The target is a response regulator transcription factor from Eggerthellaceae, possibly a single domain of it. Its site is largely helical, combining exposed nonpolar side chains with acidic and basic patches and a connecting loop.

Target: SRDRRGERDLEARVCLAAARYKLSPREQEVLAIWATGHTGAYIEKQLFISKNTVKTHLNHIYAKTKTANREELLELLEALDEQS

Starting antibody Fv: VH: QVQLQQSGAELSKPGASVKMSCKASGYTSLVEYIHWIKQRPGQGLEWIGYINLYKGRTEYNQNFKDKATLTADKSSSTAYMELSSLTSEDSAVYYCARLGSTDDYWGQGTTLTVSS VL: DIQLTQSPSSLAVSAGDNVTMSCKSSQSLDYGDEAPILLAWYQQKPGQSPKLLIYWADTRASGVPDRFTGSGSGTDFTLTISRVQVEDLAIYYCHQSLSGYTFGGGTKLEIK

Modelled complex:
Amino acid sequence: SRDRRGERDLEARVCLAAARYKLSPREQEVLAIWATGHTGAYIEKQLFISKNTVKTHLNHIYAKTKTANREELLELLEALDEQS
Amino acid sequence: QVQLQQSGAELSKPGASVKMSCKASGYTSLVEYIHWIKQRPGQGLEWIGYINLYKGRTEYNQNFKDKATLTADKSSSTAYMELSSLTSEDSAVYYCARLGSTDDYWGQGTTLTVSS
Amino acid sequence: DIQLTQSPSSLAVSAGDNVTMSCKSSQSLDYGDEAPILLAWYQQKPGQSPKLLIYWADTRASGVPDRFTGSGSGTDFTLTISRVQVEDLAIYYCHQSLSGYTFGGGTKLEIK
Repeated sequence: SRDRRGERDLEARVCLAAARYKLSPREQEVLAIWATGHTGAYIEKQLFISKNTVKTHLNHIYAKTKTANREELLELLEALDEQS
Repeated sequence: QVQLQQSGAELSKPGASVKMSCKASGYTSLVEYIHWIKQRPGQGLEWIGYINLYKGRTEYNQNFKDKATLTADKSSSTAYMELSSLTSEDSAVYYCARLGSTDDYWGQGTTLTVSS
Repeated sequence: DIQLTQSPSSLAVSAGDNVTMSCKSSQSLDYGDEAPILLAWYQQKPGQSPKLLIYWADTRASGVPDRFTGSGSGTDFTLTISRVQVEDLAIYYCHQSLSGYTFGGGTKLEIK
């Protein structure tokens, strides 16, 4: 969504995911964009990285979080805010 | 690492219900999806649904939403599947599985026989 | 709902042959050029649970011999087994996790 509160909440959850699942700084940046529904091509342009590099980061994110798709990643991110 | 241990074989009569279990160990994620898959003798794999082991959220194949009920006990890390109004068509091996993007873990299967 | 159609339903070959089997999706599984294609192949040997063979359309799971090759994009996917071994006797299933979770009907490989 375009709500500024929603953007801040997503950024915080991505940060928590990066800490918990040991994502690299680049993987964290990729996850933040990927979780908004944008394409890999969009990530290439926003982060100035190659097609293969985006694929490598997404592969690592899926492997480290043990999620099968973007929907599972989003549910994971939502669950992190509930963790005490 | 991740291990899925399923309950033993079941013999049931038509019209009854049965509840089988899948105990997970070695999980490290906040969202642990346990999938259930049906395989009738000599036939392929049918996805039944999944349950998030710790949050209890479920998703079902529409063909099974009136047949299967998925529940979980997070204190014991155990997922359950209950099959209702049994018929001979429910005779199958039922697997629980963790289907990650790069790895998979399957239980050994629970054989259900519904005898008339 | 995404349907996966596998062909052929079965085939029999001699050890050493090369084989190819098909998985066709009712809709495109591409999400973008850089995104993983969420199409997997599973192998199920007689009396065993299924086991992941290929993920992201073309990437071999850990321990899978390089004679197993996945390829394809869009709606058309292929599993190729070069120089088939006796231990490759199994049913092979494709699986998608882009929208819902769907298995194909399977391709049974027999060794003459």

Numbering runs sequentially along each chain. All structures and outcomes here were computed, and none was measured experimentally.

## Design 1: heavy-chain position 100

The first change was heavy-chain G100T in CDR-H3, where glycine had only grazed target K66 and A68. The design was predicted to bind far better and became the template. Threonine packed against target K66, and heavy-chain S101 gained a backbone hydrogen bond with target T67. The branched side chain probably filled space while steadying a flexible loop.

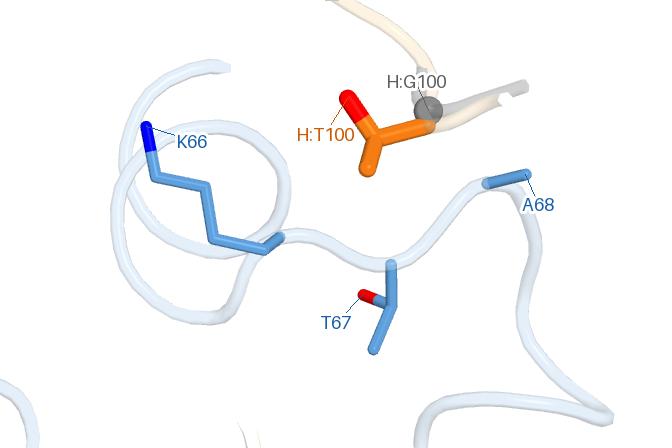
Heavy-chain G100T beside target K66, T67 and A68, with the old side chain gray, the new orange and the target blue. These views use one predicted model apiece and draw its polar contacts as dashes; the text goes by what most predictions agree on, which may be fewer bonds.

## Design 2: across the heavy chain

Heavy-chain Y33L, N52D, R98Y and D103L came together. Y33 and N52 had hydrogen-bonded to target E75, R98 to the target K66 backbone, and D103 had formed a salt bridge with that lysine. The design ranked far worse. All four polar links vanished, a likely cost, though no single change could be blamed.

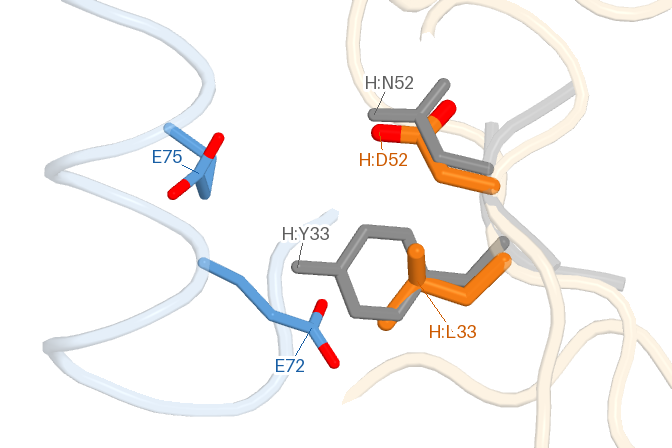
Heavy-chain Y33L and N52D near target E72 and E75.

## Design 3: light-chain position 35

Light-chain A35I replaced a CDR-L1 alanine resting on target W34. It came out behind in the prediction. Isoleucine lay against target K51 and K55 instead, while three loop neighbours lost contacts, suggesting that this version of the loop accommodated it poorly.

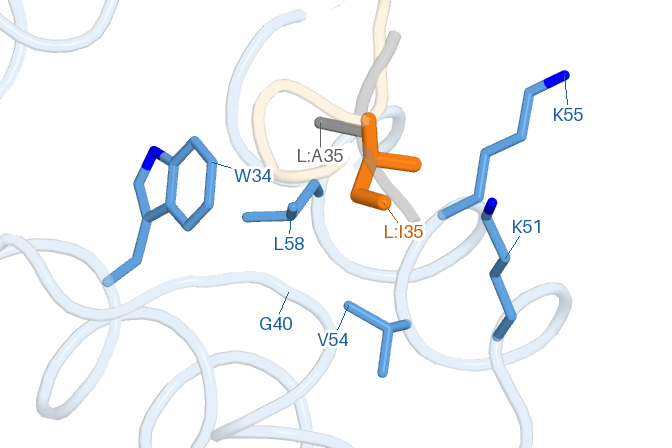
Light-chain A35I with target W34, K51 and K55.

## Design 4: light-chain position 36

Light-chain P36V removed a proline lying against target L58 and Y62. The change was predicted to be neutral, and the template stayed. Valine touched target W34 and L58, apparently an even exchange of nonpolar contacts.

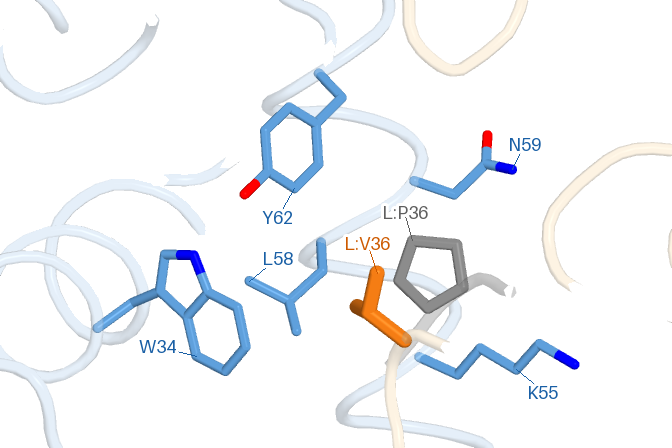
Light-chain P36V with target W34, L58 and Y62.

## Design 5: CDR-H1 and CDR-L3

Heavy-chain L30I accompanied light-chain S97R. Leucine had contacted target R20, A79 and L80, and the serine backbone had hydrogen-bonded to target N69. The pair ranked worse. Isoleucine gave up target R20 but reached L76 and Q83, while arginine merely kept the backbone bond. Weakened contacts elsewhere, including heavy-chain Y33 against target E75, may have mattered.

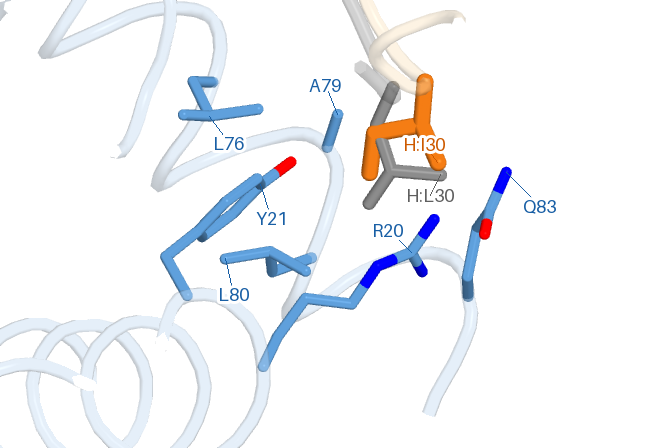
Heavy-chain L30I with target R20, L76, A79 and L80.

## Design 6: heavy-chain position 29

Heavy-chain S29F enlarged a CDR-H1 residue that had brushed target Y21 and T65. It was predicted to destabilize the complex. The ring found target K66, but light-chain D33 lost its packing on target K51; perhaps the bulk disturbed the overall fit.

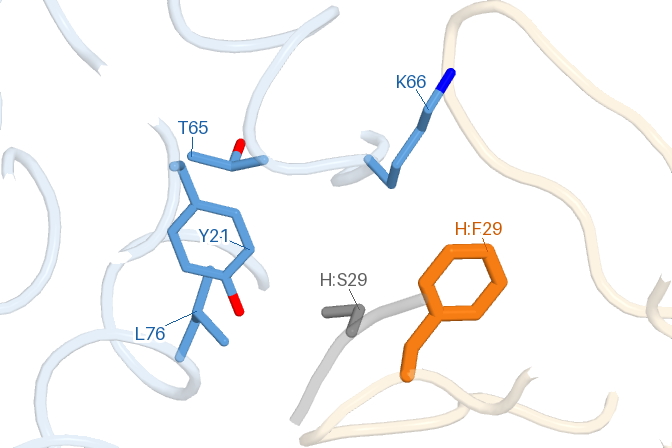
Heavy-chain S29F near target Y21, T65 and K66.

## Design 7: CDR-H1 and CDR-H3

Heavy-chain L30F and S101M altered the leucine on target R20, A79 and L80, and the serine bonded to target T67 and packed against A68. Predicted binding was far worse. The replacements added target Q83 and Y62, respectively, but one hydrogen bond to T67 disappeared, as did the light-chain D33 salt bridge with target K51. Either larger side chain could have displaced the antibody.

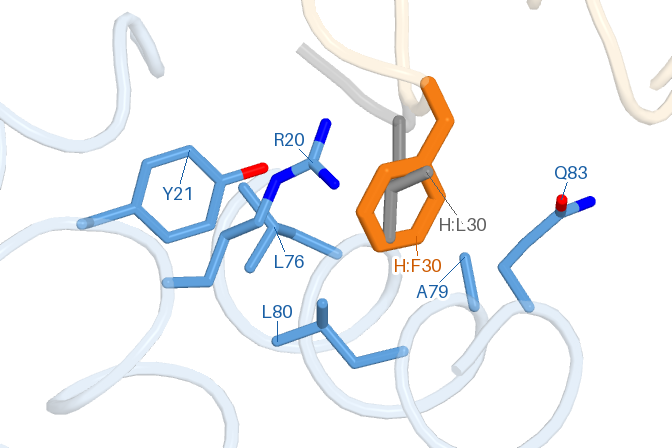
Heavy-chain L30F with target R20, A79, L80 and Q83.

## Design 8: two acidic residues

Heavy-chain D103H was combined with light-chain E34D. D103 had paired with target K66; E34 had lain across target G40, A41, K51 and V54, near the like-charged E44. The design fell far behind in the prediction. Histidine made no lasting contact, and aspartate bridged to target K51 but covered less surface and remained near E44. Both losses plausibly contributed.

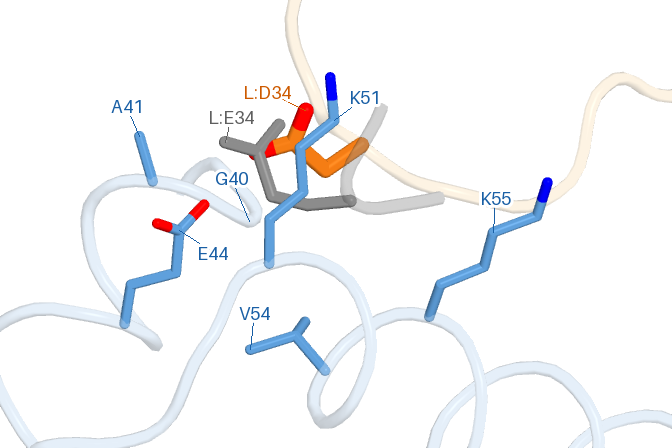
Light-chain E34D with target G40, E44 and K51.

## Design 9: heavy-chain loops and CDR-L1

Heavy-chain L30N, Y33F and L99F joined light-chain E34L. The old residues had respectively contacted target R20, A79 and L80; hydrogen-bonded to target E75; skimmed target A68; and covered target G40, A41, K51 and V54. The set ranked far worse. Asparagine retained only target R20, F33 lacked the bonding hydroxyl, and F99 added little. Light-chain L34 kept its packing, but heavy-chain D103 lost its salt bridge. These losses probably outweighed any relief of charge repulsion.

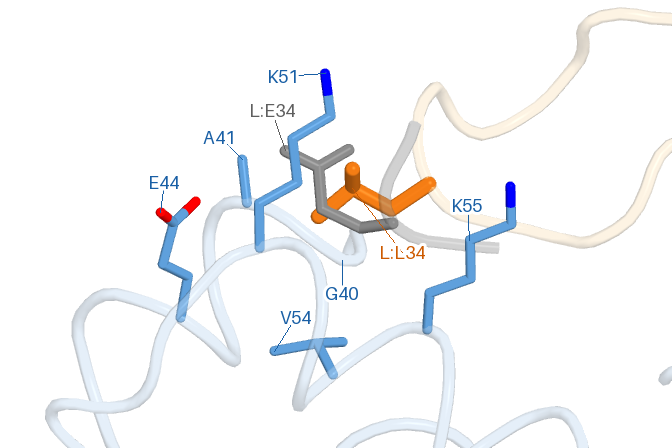
Light-chain E34L with target G40, A41, E44 and V54.

## Design 10: CDR-H2 and the light chain

Heavy-chain K55I came with light-chain Y31L, A35S and S97N. The lysine had bridged to target E82, Y31 and A35 had touched target W34, and S97 had bonded to target N69. The combination was predicted to be deleterious. S35 and N97 preserved their contacts, but I55 only packed on target E75 and L31 disengaged. The missing salt bridge and aromatic contact were plausible causes.

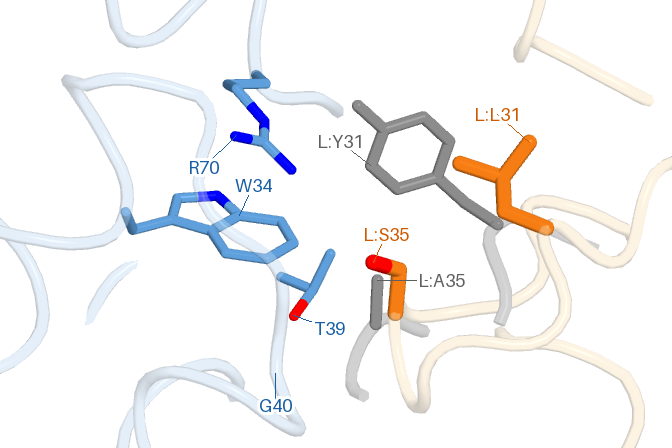
Light-chain A35S and Y31L near target W34 and R70, with the old binder laid onto the new pose.

## Design 11: CDR-H1 and CDR-L1

Heavy-chain L30I returned with light-chain D33K, E34S and A35N. Previously, L30 had touched target R20, A79 and L80, D33 had paired with target K51, E34 had lain near target E44, and A35 on target W34. The design was predicted to bind worse. S34 and N35 gained hydrogen bonds and I30 traded target R20 for L76, but K33 sat near target K51 and K55, possibly turning attraction into repulsion.

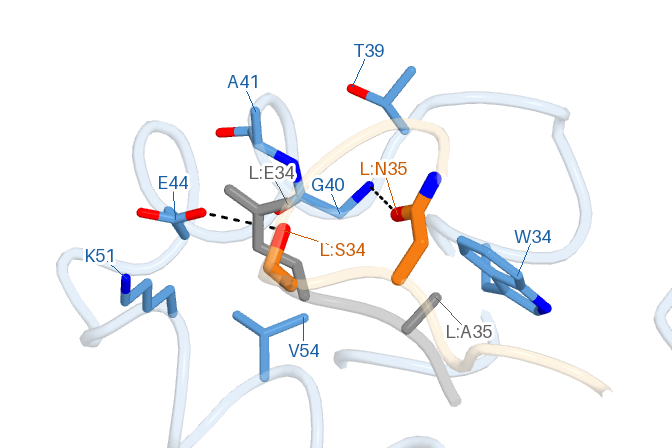
Light-chain E34S and A35N with target W34, G40, A41 and E44.

## Design 12: positions 29 and 36

Heavy-chain S29A was paired with light-chain P36I. Serine had scarcely reached target Y21 and T65, while proline had rested on target L58 and Y62. The design came out ahead in the prediction and became the template. Alanine made no steady contact, whereas isoleucine spanned target W34, L58 and Y62. Fuller nonpolar coverage may have helped, but the pose also shifted and neither change was isolated.

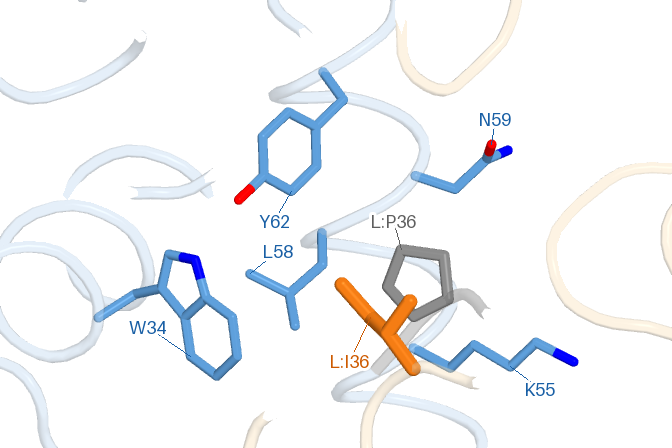
Light-chain P36I with target W34, L58 and Y62.

## Design 13: positions 30 and 97

Heavy-chain L30I and light-chain S97R were tried on the new template, where leucine touched target L76, A79, L80 and Q83 and serine had no stable partner. The pair ranked far worse. Isoleucine lost target L76, arginine only skirted target A68 and N69, and heavy-chain V31 and T100 lost contacts, suggesting a less snug fit.

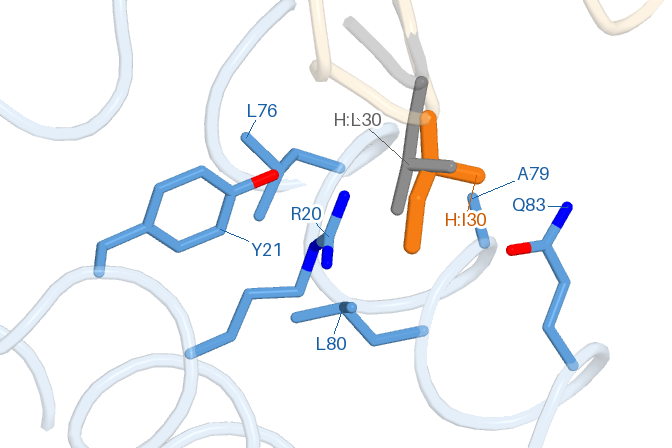
Heavy-chain L30I with target L76, A79, L80 and Q83.

## Design 14: CDR-L2

Light-chain D58G and T59S changed an aspartate paired with target K55 and a threonine that brushed it. They were predicted to destabilize the complex. Glycine made no contact and serine hardly reached target N59, leaving the lost salt bridge as the likeliest explanation.

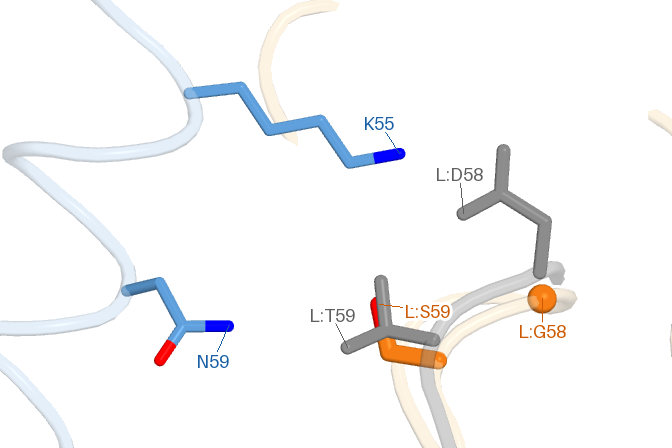
Light-chain D58G and T59S near target K55 and N59.

## Design 15: light-chain position 97

Light-chain S97R was next made alone, replacing the serine that lacked a steady partner. Predicted binding was far worse. Arginine bonded to target N69 only through its backbone, while heavy-chain V31 and T100 and light-chain A35 lost packing. Its bulk or charge probably disturbed the interface, which could also account for design 13.

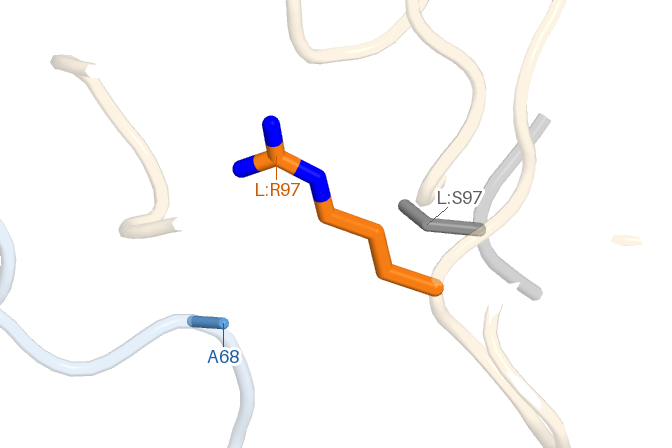
Light-chain S97R near target A68.

## Design 16: four positions in three loops

Heavy-chain K55R and S101A accompanied light-chain A35I and I36V. The lysine had only grazed target E75 and E78, and the serine had engaged target Y62, T67 and A68. Both light-chain residues had touched target W34, with I36 also on L58 and Y62. The set was predicted to stabilize the complex and became the template.

Arginine bridged to target E75 and E82, and alanine kept the serine's packing and its backbone bond to target T67. I35 covered target G40, K51, V54 and K55, while V36 retained W34 and L58. The salt bridges may have helped, and A35I, deleterious alone in the earlier prediction, may have fitted better beside valine; neither idea was tested separately.

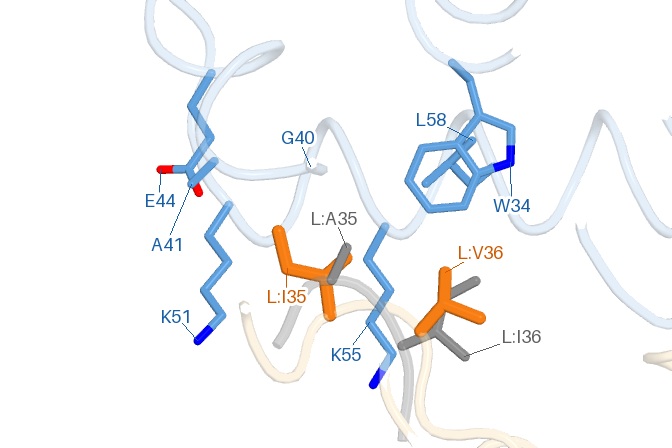
Light-chain A35I and I36V with target W34, K51, K55 and L58.

## Design 17: CDR-H2 and CDR-H3

Heavy-chain Y54D, R98Y, L99I and T100P came together. Y54 had been free of the target, R98 bonded to the target K66 backbone, L99 barely at target A68, and T100 against target K66 and T67. The design ranked worse. The replacements largely preserved these contacts, which therefore explained little, although heavy-chain L30 and V31 lost some packing.

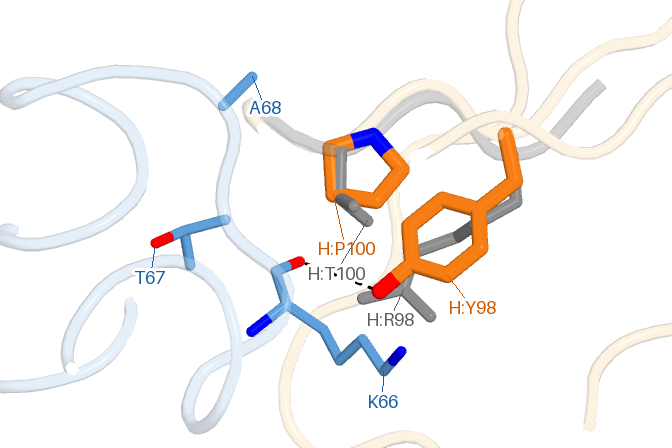
Heavy-chain T100P and R98Y with target K66, T67 and A68.

## What the target wants

Design 16 was the best overall, ranking far better than the start with a confidently predicted interface. It carried heavy-chain S29A, K55R, G100T and S101A, and light-chain A35I and P36V.

Final sequence: VH: QVQLQQSGAELSKPGASVKMSCKASGYTALVEYIHWIKQRPGQGLEWIGYINLYRGRTEYNQNFKDKATLTADKSSSTAYMELSSLTSEDSAVYYCARLTATDDYWGQGTTLTVSS VL: DIQLTQSPSSLAVSAGDNVTMSCKSSQSLDYGDEIVILLAWYQQKPGQSPKLLIYWADTRASGVPDRFTGSGSGTDFTLTISRVQVEDLAIYYCHQSLSGYTFGGGTKLEIK

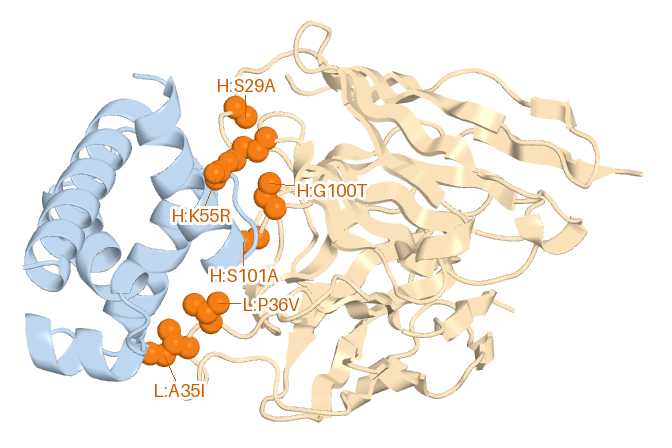
The final complex, with the target pale blue, the binder pale orange and side chains differing from the start as orange spheres.

On the heavy chain, the predictions favored threonine at 100 against target K66 and T67, the only improvement traced to one change, with a small residue at 101. They favored leucine at 30 on the target patch around L76 and L80, and hydrogen-bond donors or positive charges at 33, 52, 55 and 57 facing target E75 and E82.

On the light chain, the favored design placed Y31 on target W34, branched nonpolar residues at 35 and 36 across target W34, V54 and L58, and aspartate at 58 opposite target K55.

The predictions argued against arginine at light-chain 97 and phenylalanine at heavy-chain 29. Less directly, because the changes came in groups, they discouraged replacing heavy-chain D103, stripping the partners of target E75, or placing positive charge near target K51 and K55.